# A nanobody against an MpsC domain protein

The starting design is a 113-residue nanobody. Its target is a Na+-translocating membrane potential-generating system MpsC domain-containing protein from Clostridia, possibly shown here as a single domain.

Target sequence: MLKNKPMLEKELKRLIVRIHREVYGKGPEDVWVQINYNIATFCCSKSLTHMEEFLLSVPGGEEEVLRLRKNVAGYIKPRLLSEIEIACGVKVLRLTADLCVRTKTLFGAILFQDGFDEKPF

Starting nanobody: EVQLVESGGGVVQPGGSLRLSCVASRIPPDVEIDAWYRQTPGNQRDWLATIFFNGGTSYADSVKGRFTVSRDNAKNTVYLQMNSLRPEDTALYYCRDDLNDYWGQGTLVTVSS

Co-folded model of the target and the binder:
């Protein structure tokens, strides 16, 4: 059972910012990560690139942003899972993320095989 | 103020090795040097390697197997061991605290015959 939950939240935050910057050319402005037992939740505000922001202003552009993000996320997922497991020292069972274009927010959750604190039940 | 200081750069022949070091000149509790980057003129800084709190490491494909990042917690120093250097590794090398966005001034590595 890991005693450094705030440190792991910080490491996940670093990882999310770096990979987003590497893949999209821009990191999100604010990143929030919270671990509860074996689930990490995260939220990234202002995560859209300049090109994506432009697309939101044209007809059909919202659907294009969502499709691009989903496709790109699919390609980076194996690497992202590997780095999360290295950073946290625990196997990941599921990673899910979604983009809310209305609020320009990327959010999701990570389900780990083992918990980082005391079981809630 | 926090200043990250890189050292160990220099001129080396192809196939050679160098070891870079990075230390904070001040050590406030929230500064954690965790990453190495490099930059060629006219280009943005490229990520090379990260060392996580638990000692795990991750590398860019271009340097995997040739570069090794490590940390000495007693000295608050992060290292980059660079082996099998190539001319395309010529760059200005930076350490960074990725989360707090602190950078060093860089140390120049030149690989040339």
């Amino acid at each position: 059972m890991l005693k450094n939950k705030p440190m792991l939240e910080k490491e996940l935050k670093r990882l999310i910012v770096r990979i987003h910057r590497e893949v999209y050319g821009k990191g999100p402005e604010d990143v929030w990560v919270q671990i509860n037992y074996n689930i990490a939740t995260f939220c990234c505000s202002k995560s859209l690139t300049h090109m994506e922001e432009f697309l939101l202003s044209v007809p059909g552009g919202e659907e294009e942003v969502l499709r691009l993000r989903k496709n790109v996320a699919g390609y980076i997922k194996p690497r992202l899972l590997s780095e999360i497991e290295i950073a946290c020292g625990v196997k990941v069972l599921r990673l899910t993320a979604d983009l809310c274009v209305r609020t320009k927010t990327l959010f999701g959750a990570i389900l780990f095989q083992d918990g980082f604190d005391e079981k809630p039940f | 103020e926090v200043q990250l200081v890189e050292s160990g750069g220099g001129v080396v022949q192809p196939g050679g090795s160098l070891r870079l070091s990075c230390v904070a000149s001040r050590i406030p509790p929230d500064v954690e040097i965790d990453a190495w980057y490099r930059q060629t003129p006219g280009n943005q800084r490229d990520w090379l390697a990260t060392i996580f709190f638990n000692g795990g490491t991750s590398y860019a494909d271009s340097v995997k197997g040739r570069f090794t990042v490590s940390r000495d917690n007693a000295k608050n120093t992060v290292y980059l061991q660079m082996n099998s250097l190539r001319p395309e590794d010529t760059a200005l090398y930076y350490c960074r605290d990725d989360l707090n966005d602190y950078w060093g001034q860089g140390t120049l590595v030149t690989v040339s015959s």

Numbering is sequential along each chain and follows no antibody scheme. However plausible they look, all structures and binding effects here are computed, not measured.

The nanobody sits against a mostly helical site, with one stretch running from target M7 to E22 and another around target E83, I86 and A87. In CDR1, E32 and D34 form salt bridges with target R14. CDR2 spans both stretches, with F52 against target E11, I86 and A87. In CDR3, D97 pairs with target R14 and D98 with target R21.

Each variant is compared with the working design, the best found up to that point.

## CDR2 between the helices

What does F to Y at position 52 in CDR2 do?

Prediction: The variant binds more tightly and becomes the working design. The ring still lies against target E11, I86 and A87, while the added hydroxyl hydrogen-bonds to target R18 and E83. Tyrosine probably suits a spot where a nonpolar surface borders charged side chains. The gain comes despite the loss of the binder's E32 salt bridge to target R14 and its Y37 hydrogen bond to target R21.

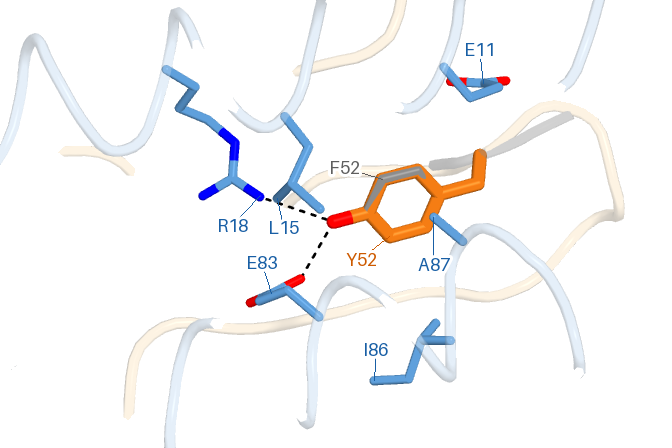
F to Y at position 52, with the old side chain gray, the new one orange, and target E11, L15, R18, E83, I86 and A87 blue. Here and below, any dashes link polar atoms that lie close in one sampled model; the text counts only contacts that most of the models share.

What follows from G to A at position 56, also in CDR2?

Prediction: Binding is much weaker, so glycine stays. G56 only grazes target I86, yet with alanine the complex cannot be modelled with confidence. The loop may need a backbone shape that glycine adopts more easily than other residues.

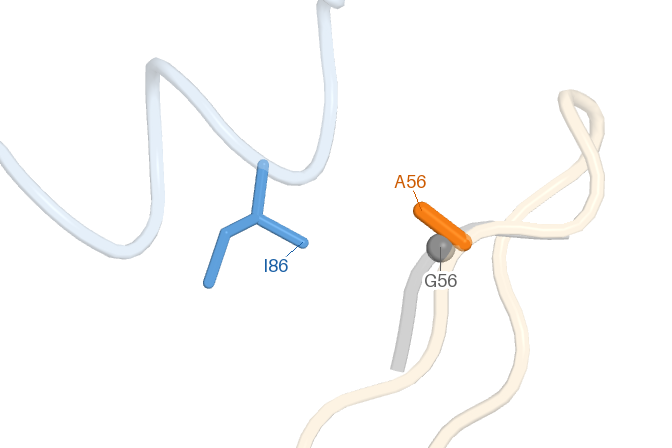
G to A at position 56, beside target I86.

How does T to W at position 50 in CDR2 fare?

Prediction: Binding is stronger, and tryptophan is carried forward. Threonine hydrogen-bonds to target R18, whereas the large indole ring rests against target R18, I19 and E83. Covering the arginine with a flat surface seems worth more than the small polar contact. It also appears to outweigh two side effects: binder W47 leaves target E22, and binder Y52 loses its hydrogen bond to target R18.

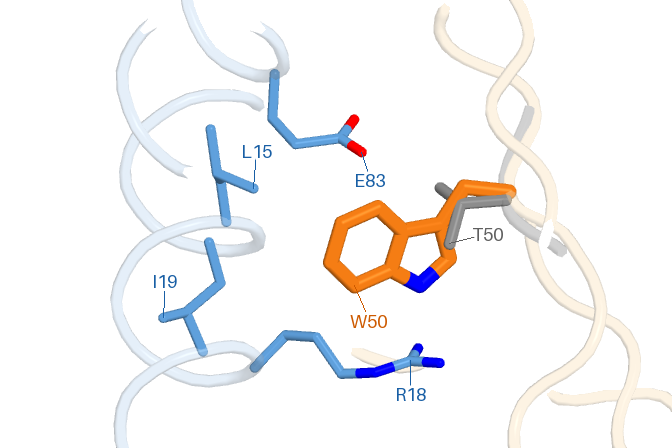
T to W at position 50, with target L15, R18, I19 and E83.

## The loops along the target's charged helix

What happens with E to Q at position 32 in CDR1, together with F to L at position 53 in CDR2?

Prediction: The variant binds more tightly, and both replacements are kept. E32, whose salt bridge to target R14 is back in the working design, gives way to a glutamine that hydrogen-bonds to target E11, lies along R14 and bonds to it through the backbone. A neutral amide plausibly sits better than an acid beside a target glutamate.

Leucine preserves the phenylalanine's contacts with target M7 and E11, including a backbone hydrogen bond to E11. Binder L99 also gains contact with target V17. Neither replacement can be credited alone.

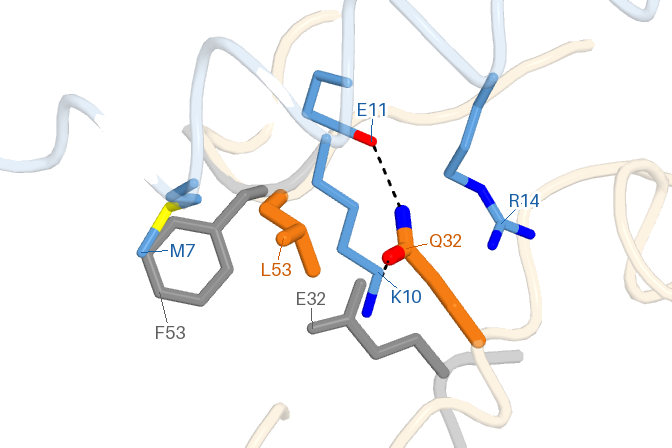
E to Q at position 32 and F to L at position 53, with target M7, K10, E11 and R14.

What is the effect of D to Y at position 98 in CDR3?

Prediction: Binding is stronger, and Y98 joins the working design. By this stage the aspartate has a salt bridge to target R18 and a backbone hydrogen bond to target R21. Tyrosine instead lies against both arginines, whose long stems and flat charged ends can suit an aromatic ring.

Nearby, binder Y52 regains its hydrogen bond to target R18. Binder D34 loses a salt bridge to that arginine, and binder W50 loses contact with target I19 and E83.

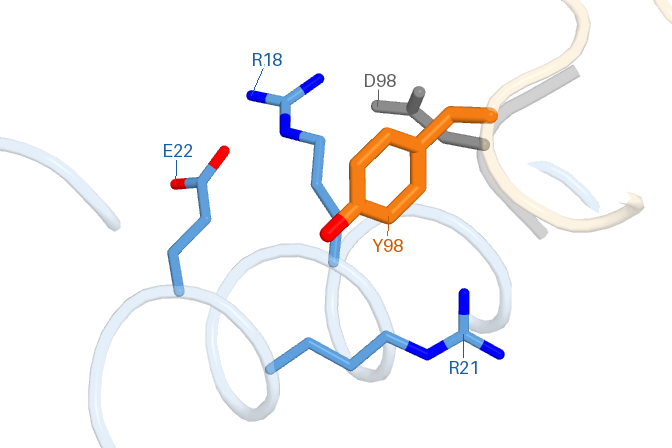
D to Y at position 98, with target R18, R21 and E22.

What about P to I at position 29 in CDR1?

Prediction: Binding weakens sharply, and proline is retained. The backbone of P29 hydrogen-bonds to target K10, while isoleucine makes no lasting contact with the target. Proline's rigidity may hold the loop where that bond can form.

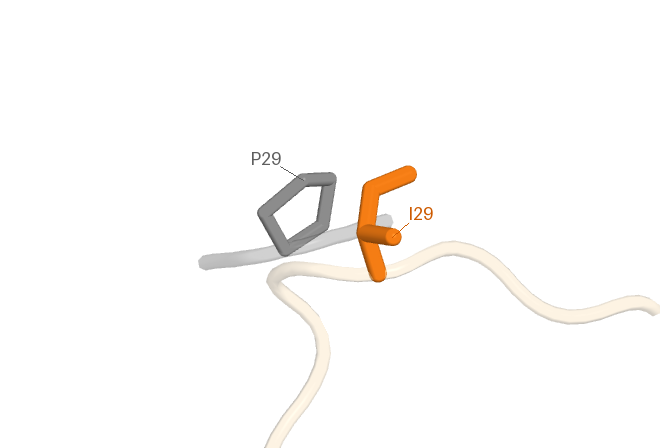
P to I at position 29, with no target residue near enough to be drawn.

## Contacts on either side of the site

What does N to H at position 54 in CDR2 change?

Prediction: This variant binds more weakly and is set aside. Asparagine hydrogen-bonds to the backbone of target I86 and A87, near the end of a helix. Histidine gives up those bonds and leans on target M7. The compact amide probably has a reach and geometry that the ring cannot match.

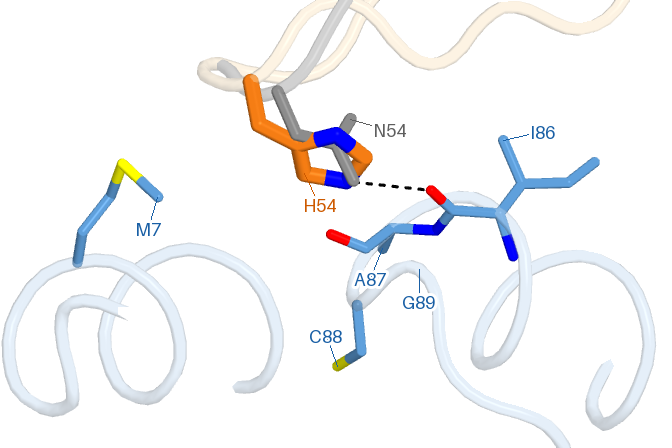
N to H at position 54, with target M7, I86, A87, C88 and G89.

How does Y to W at position 98 in CDR3 compare?

Prediction: Binding is far weaker, so tyrosine stays. Tryptophan still touches target R18 and R21 and reaches V17 as well, so the contacts do not explain the drop. Touching more of the target is no guarantee of a better fit.

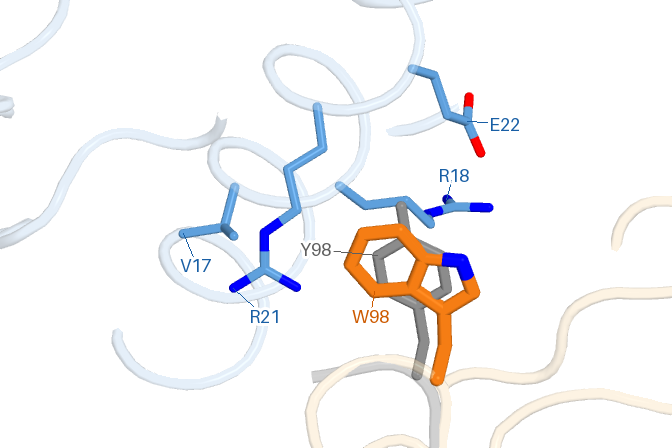
Y to W at position 98, with target V17, R18, R21 and E22.

## The patch around target E83 and I86

What happens with Y to F at position 52?

Prediction: The variant binds much more weakly and is dropped. Removing the hydroxyl removes the group that bonds to target R18 and E83, and no reliable binding arrangement emerges. The starting design does dock with phenylalanine here, so the replacements made since may have increased its reliance on the hydroxyl.

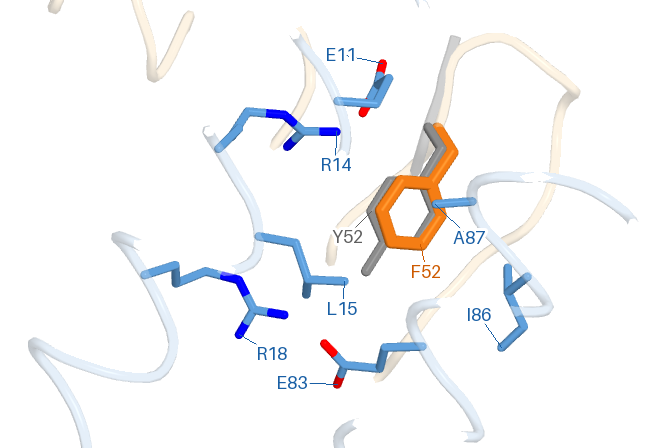
Y to F at position 52, with target E11, R14, L15, R18, E83, I86 and A87.

And with Y to K at position 52?

Prediction: Binding is again much weaker, and Y52 remains. The modelled placement is too uncertain to give contacts. Lysine could in principle pair with target E11 or E83, but it lacks a ring to cover target I86 and A87 and would bring positive charge near R18. Together, these variants suggest that both ring and hydroxyl matter.

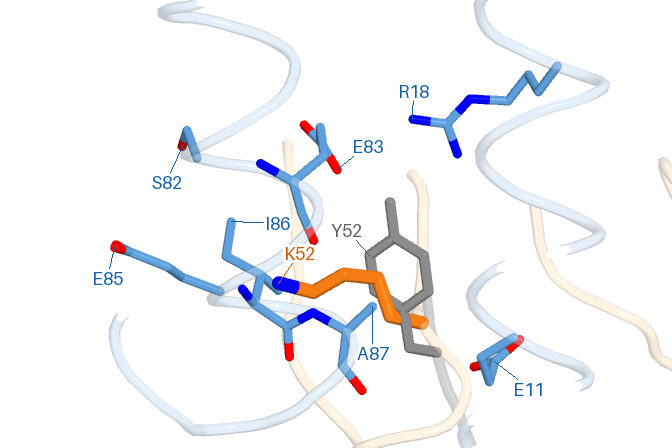
Y to K at position 52, laid onto the earlier design's pose, with target E11, R18, S82, E83, E85, I86 and A87.

## Around target R14

What does D to G at position 97 in CDR3 do?

Prediction: Binding is far weaker, and the aspartate is kept. D97 forms a salt bridge with target R14, and with glycine the nanobody finds no dependable position. Either the missing charge or a looser loop could be responsible.

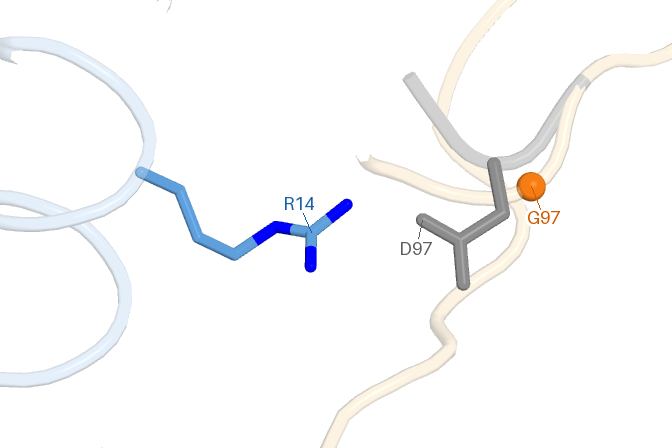
D to G at position 97, laid onto the earlier design's pose, with target R14.

How does D to N at position 97 fare?

Prediction: It too binds much more weakly and is not adopted. Asparagine is nearly the same size as aspartate but uncharged, and it holds no consistent contact with the target. Binder Q32 also loses its hydrogen bonds to target E11 and R14. Read alongside the glycine variant, this points to the negative charge as the important feature.

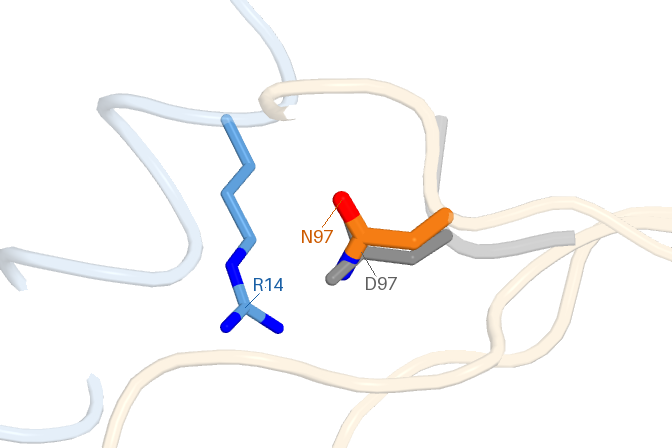
D to N at position 97, beside target R14.

What follows from D to S at position 34 in CDR1?

Prediction: Binding weakens greatly, so D34 stays. This aspartate also forms a salt bridge with target R14, and the short, neutral serine leaves the docking uncertain. The arginine appears to need acidic partners from both CDR1 and CDR3.

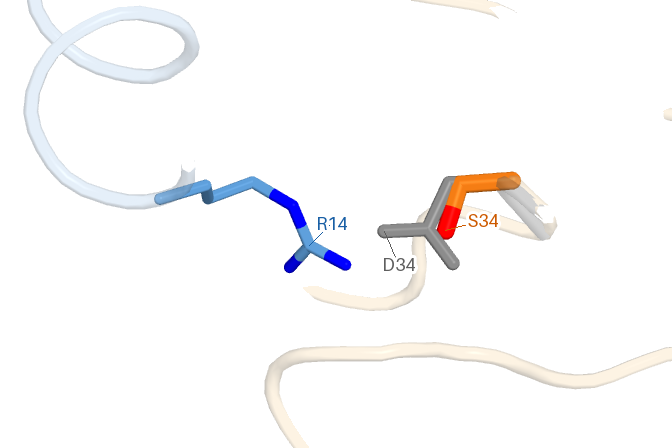
D to S at position 34, laid onto the earlier design's pose, with target R14.

## CDR2 and CDR3 across the helices

What is the effect of L to F at position 53 together with Y to D at position 98?

Prediction: Binding is weaker, and neither replacement is kept. Phenylalanine makes the same contacts with target M7 and E11 as leucine. Aspartate trades the ring's contact with both arginines for a salt bridge to target R18 and a backbone bond to R21. The backbone bond to target R14 shifts from binder Q32 to D30, and binder L99 gains contact with target K13.

The result agrees with the earlier preference for tyrosine at 98, but leaves the share of position 53 unresolved.

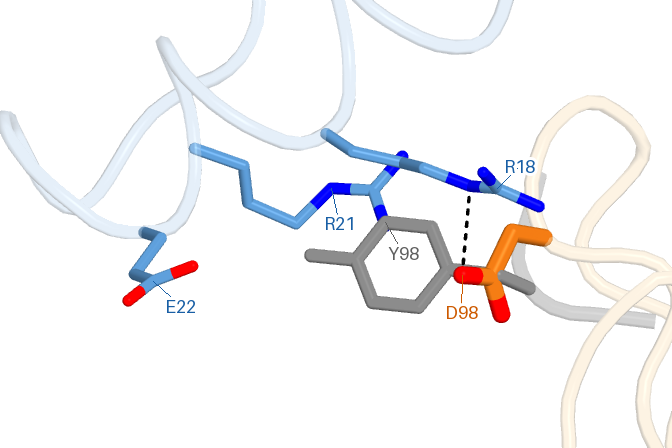
Y to D at position 98, with target R18, R21 and E22.

What about T to A at position 57 in CDR2?

Prediction: The variant binds more tightly and becomes the working design. Threonine and alanine both just brush target I86, so the contacts offer no explanation. An effect on the loop's own shape is possible.

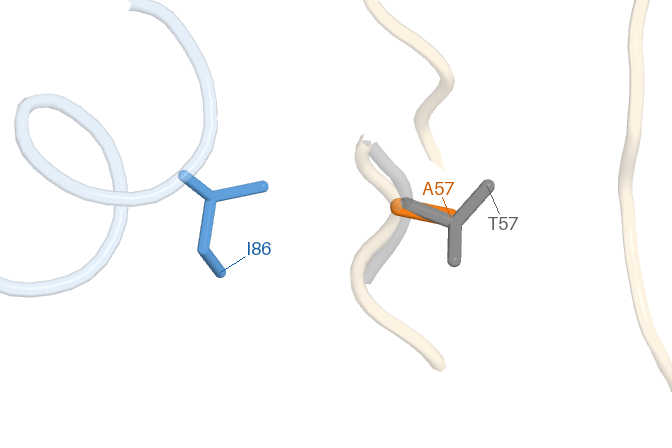
T to A at position 57, beside target I86.

What does W to S at position 50 change?

Prediction: Binding is much weaker, and tryptophan is retained. The indole covers target R18, which serine hardly reaches, and binder P29 also loses its backbone bond to target K10. As with threonine, a small hydroxyl side chain seems a poor substitute for a broad ring here.

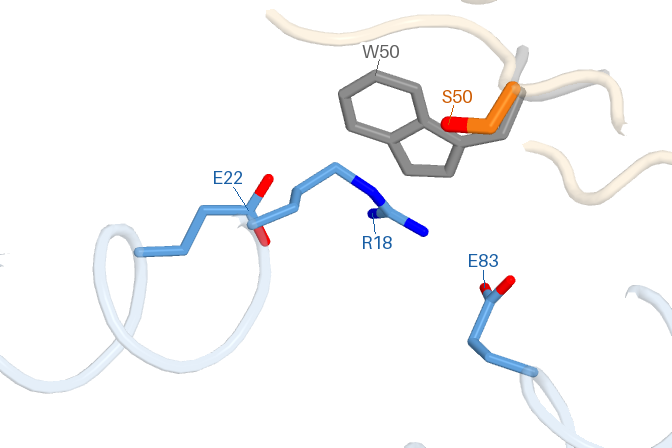
W to S at position 50, with target R18, E22 and E83.

How does L to S at position 53 fare together with G to M at position 56?

Prediction: The variant binds far more weakly and is discarded. Serine keeps the contact with target M7 and the backbone bond to E11, and swaps leucine's packing against E11 for a hydrogen bond. Methionine settles against target I86. These contacts look reasonable and do not account for the loss. Replacing glycine may again disturb the loop, but the two effects cannot be separated.

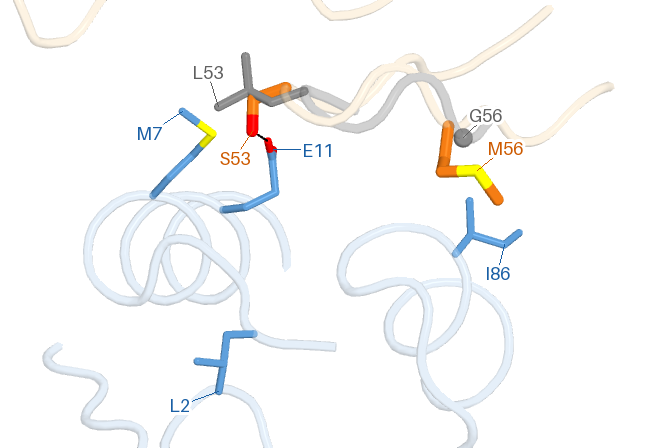
L to S at position 53 and G to M at position 56, with target L2, M7, E11 and I86.

What happens with L to P at position 53 together with D to G at position 97?

Prediction: Binding is much weaker, and the working design stands. No trustworthy complex is obtained. Proline lacks the backbone NH that position 53 probably offers to target E11, and glycine cannot form the salt bridge to target R14. The replacement at 97 is already very damaging alone, so this says little about proline.

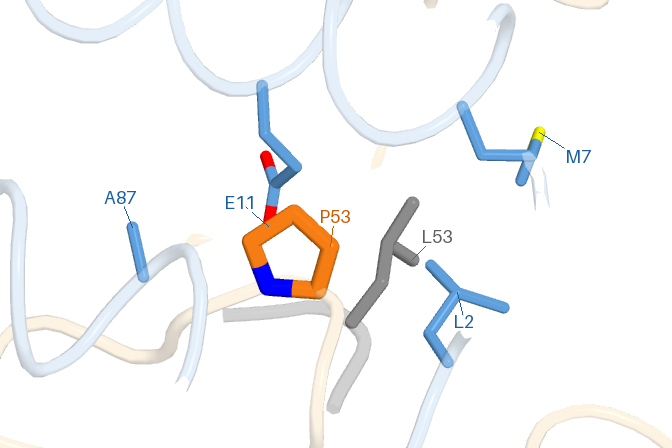
L to P at position 53, laid onto the earlier design's pose, with target L2, M7, E11 and A87.

## The resulting design

The best design overall carries E to Q at position 32, T to W at 50, F to Y at 52, F to L at 53, T to A at 57 and D to Y at 98. It is predicted to bind far more tightly than the start, and its interface is modelled with confidence.

Final nanobody: EVQLVESGGGVVQPGGSLRLSCVASRIPPDVQIDAWYRQTPGNQRDWLAWIYLNGGASYADSVKGRFTVSRDNAKNTVYLQMNSLRPEDTALYYCRDYLNDYWGQGTLVTVSS

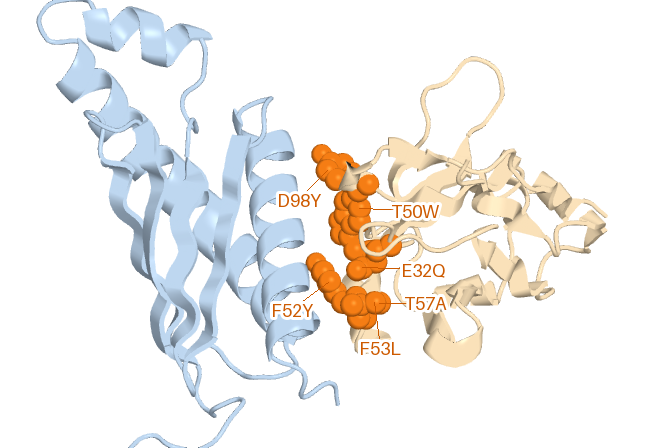
The whole final complex, with the target pale blue, the binder pale orange and the side chains that differ from the start as orange spheres.

## What this target wants from a binder

The predictions favor different treatment for the target's arginines. Target R14 wants negative charge, supplied by binder D34 and D97. Target R18 and R21 favor aromatic cover, with binder W50 against R18 and Y98 against both.

Across the helices, they favor tyrosine at binder position 52, its ring against target E11, I86 and A87 and its hydroxyl bonding to R18 and E83. Asparagine at 54 suits the backbone of target I86 and A87. Near target M7 and E11, neutral Q32 and nonpolar L53 are favored as a pair. Binder P29 and G56 are best kept, probably for loop shape, and alanine is preferred to threonine at 57 for unclear reasons.

The predictions argue against removing the acid at 34 or 97, placing a small polar residue at 50, using phenylalanine or lysine at 52, or putting histidine at 54. At 98 they favor tyrosine over both aspartate and the larger tryptophan.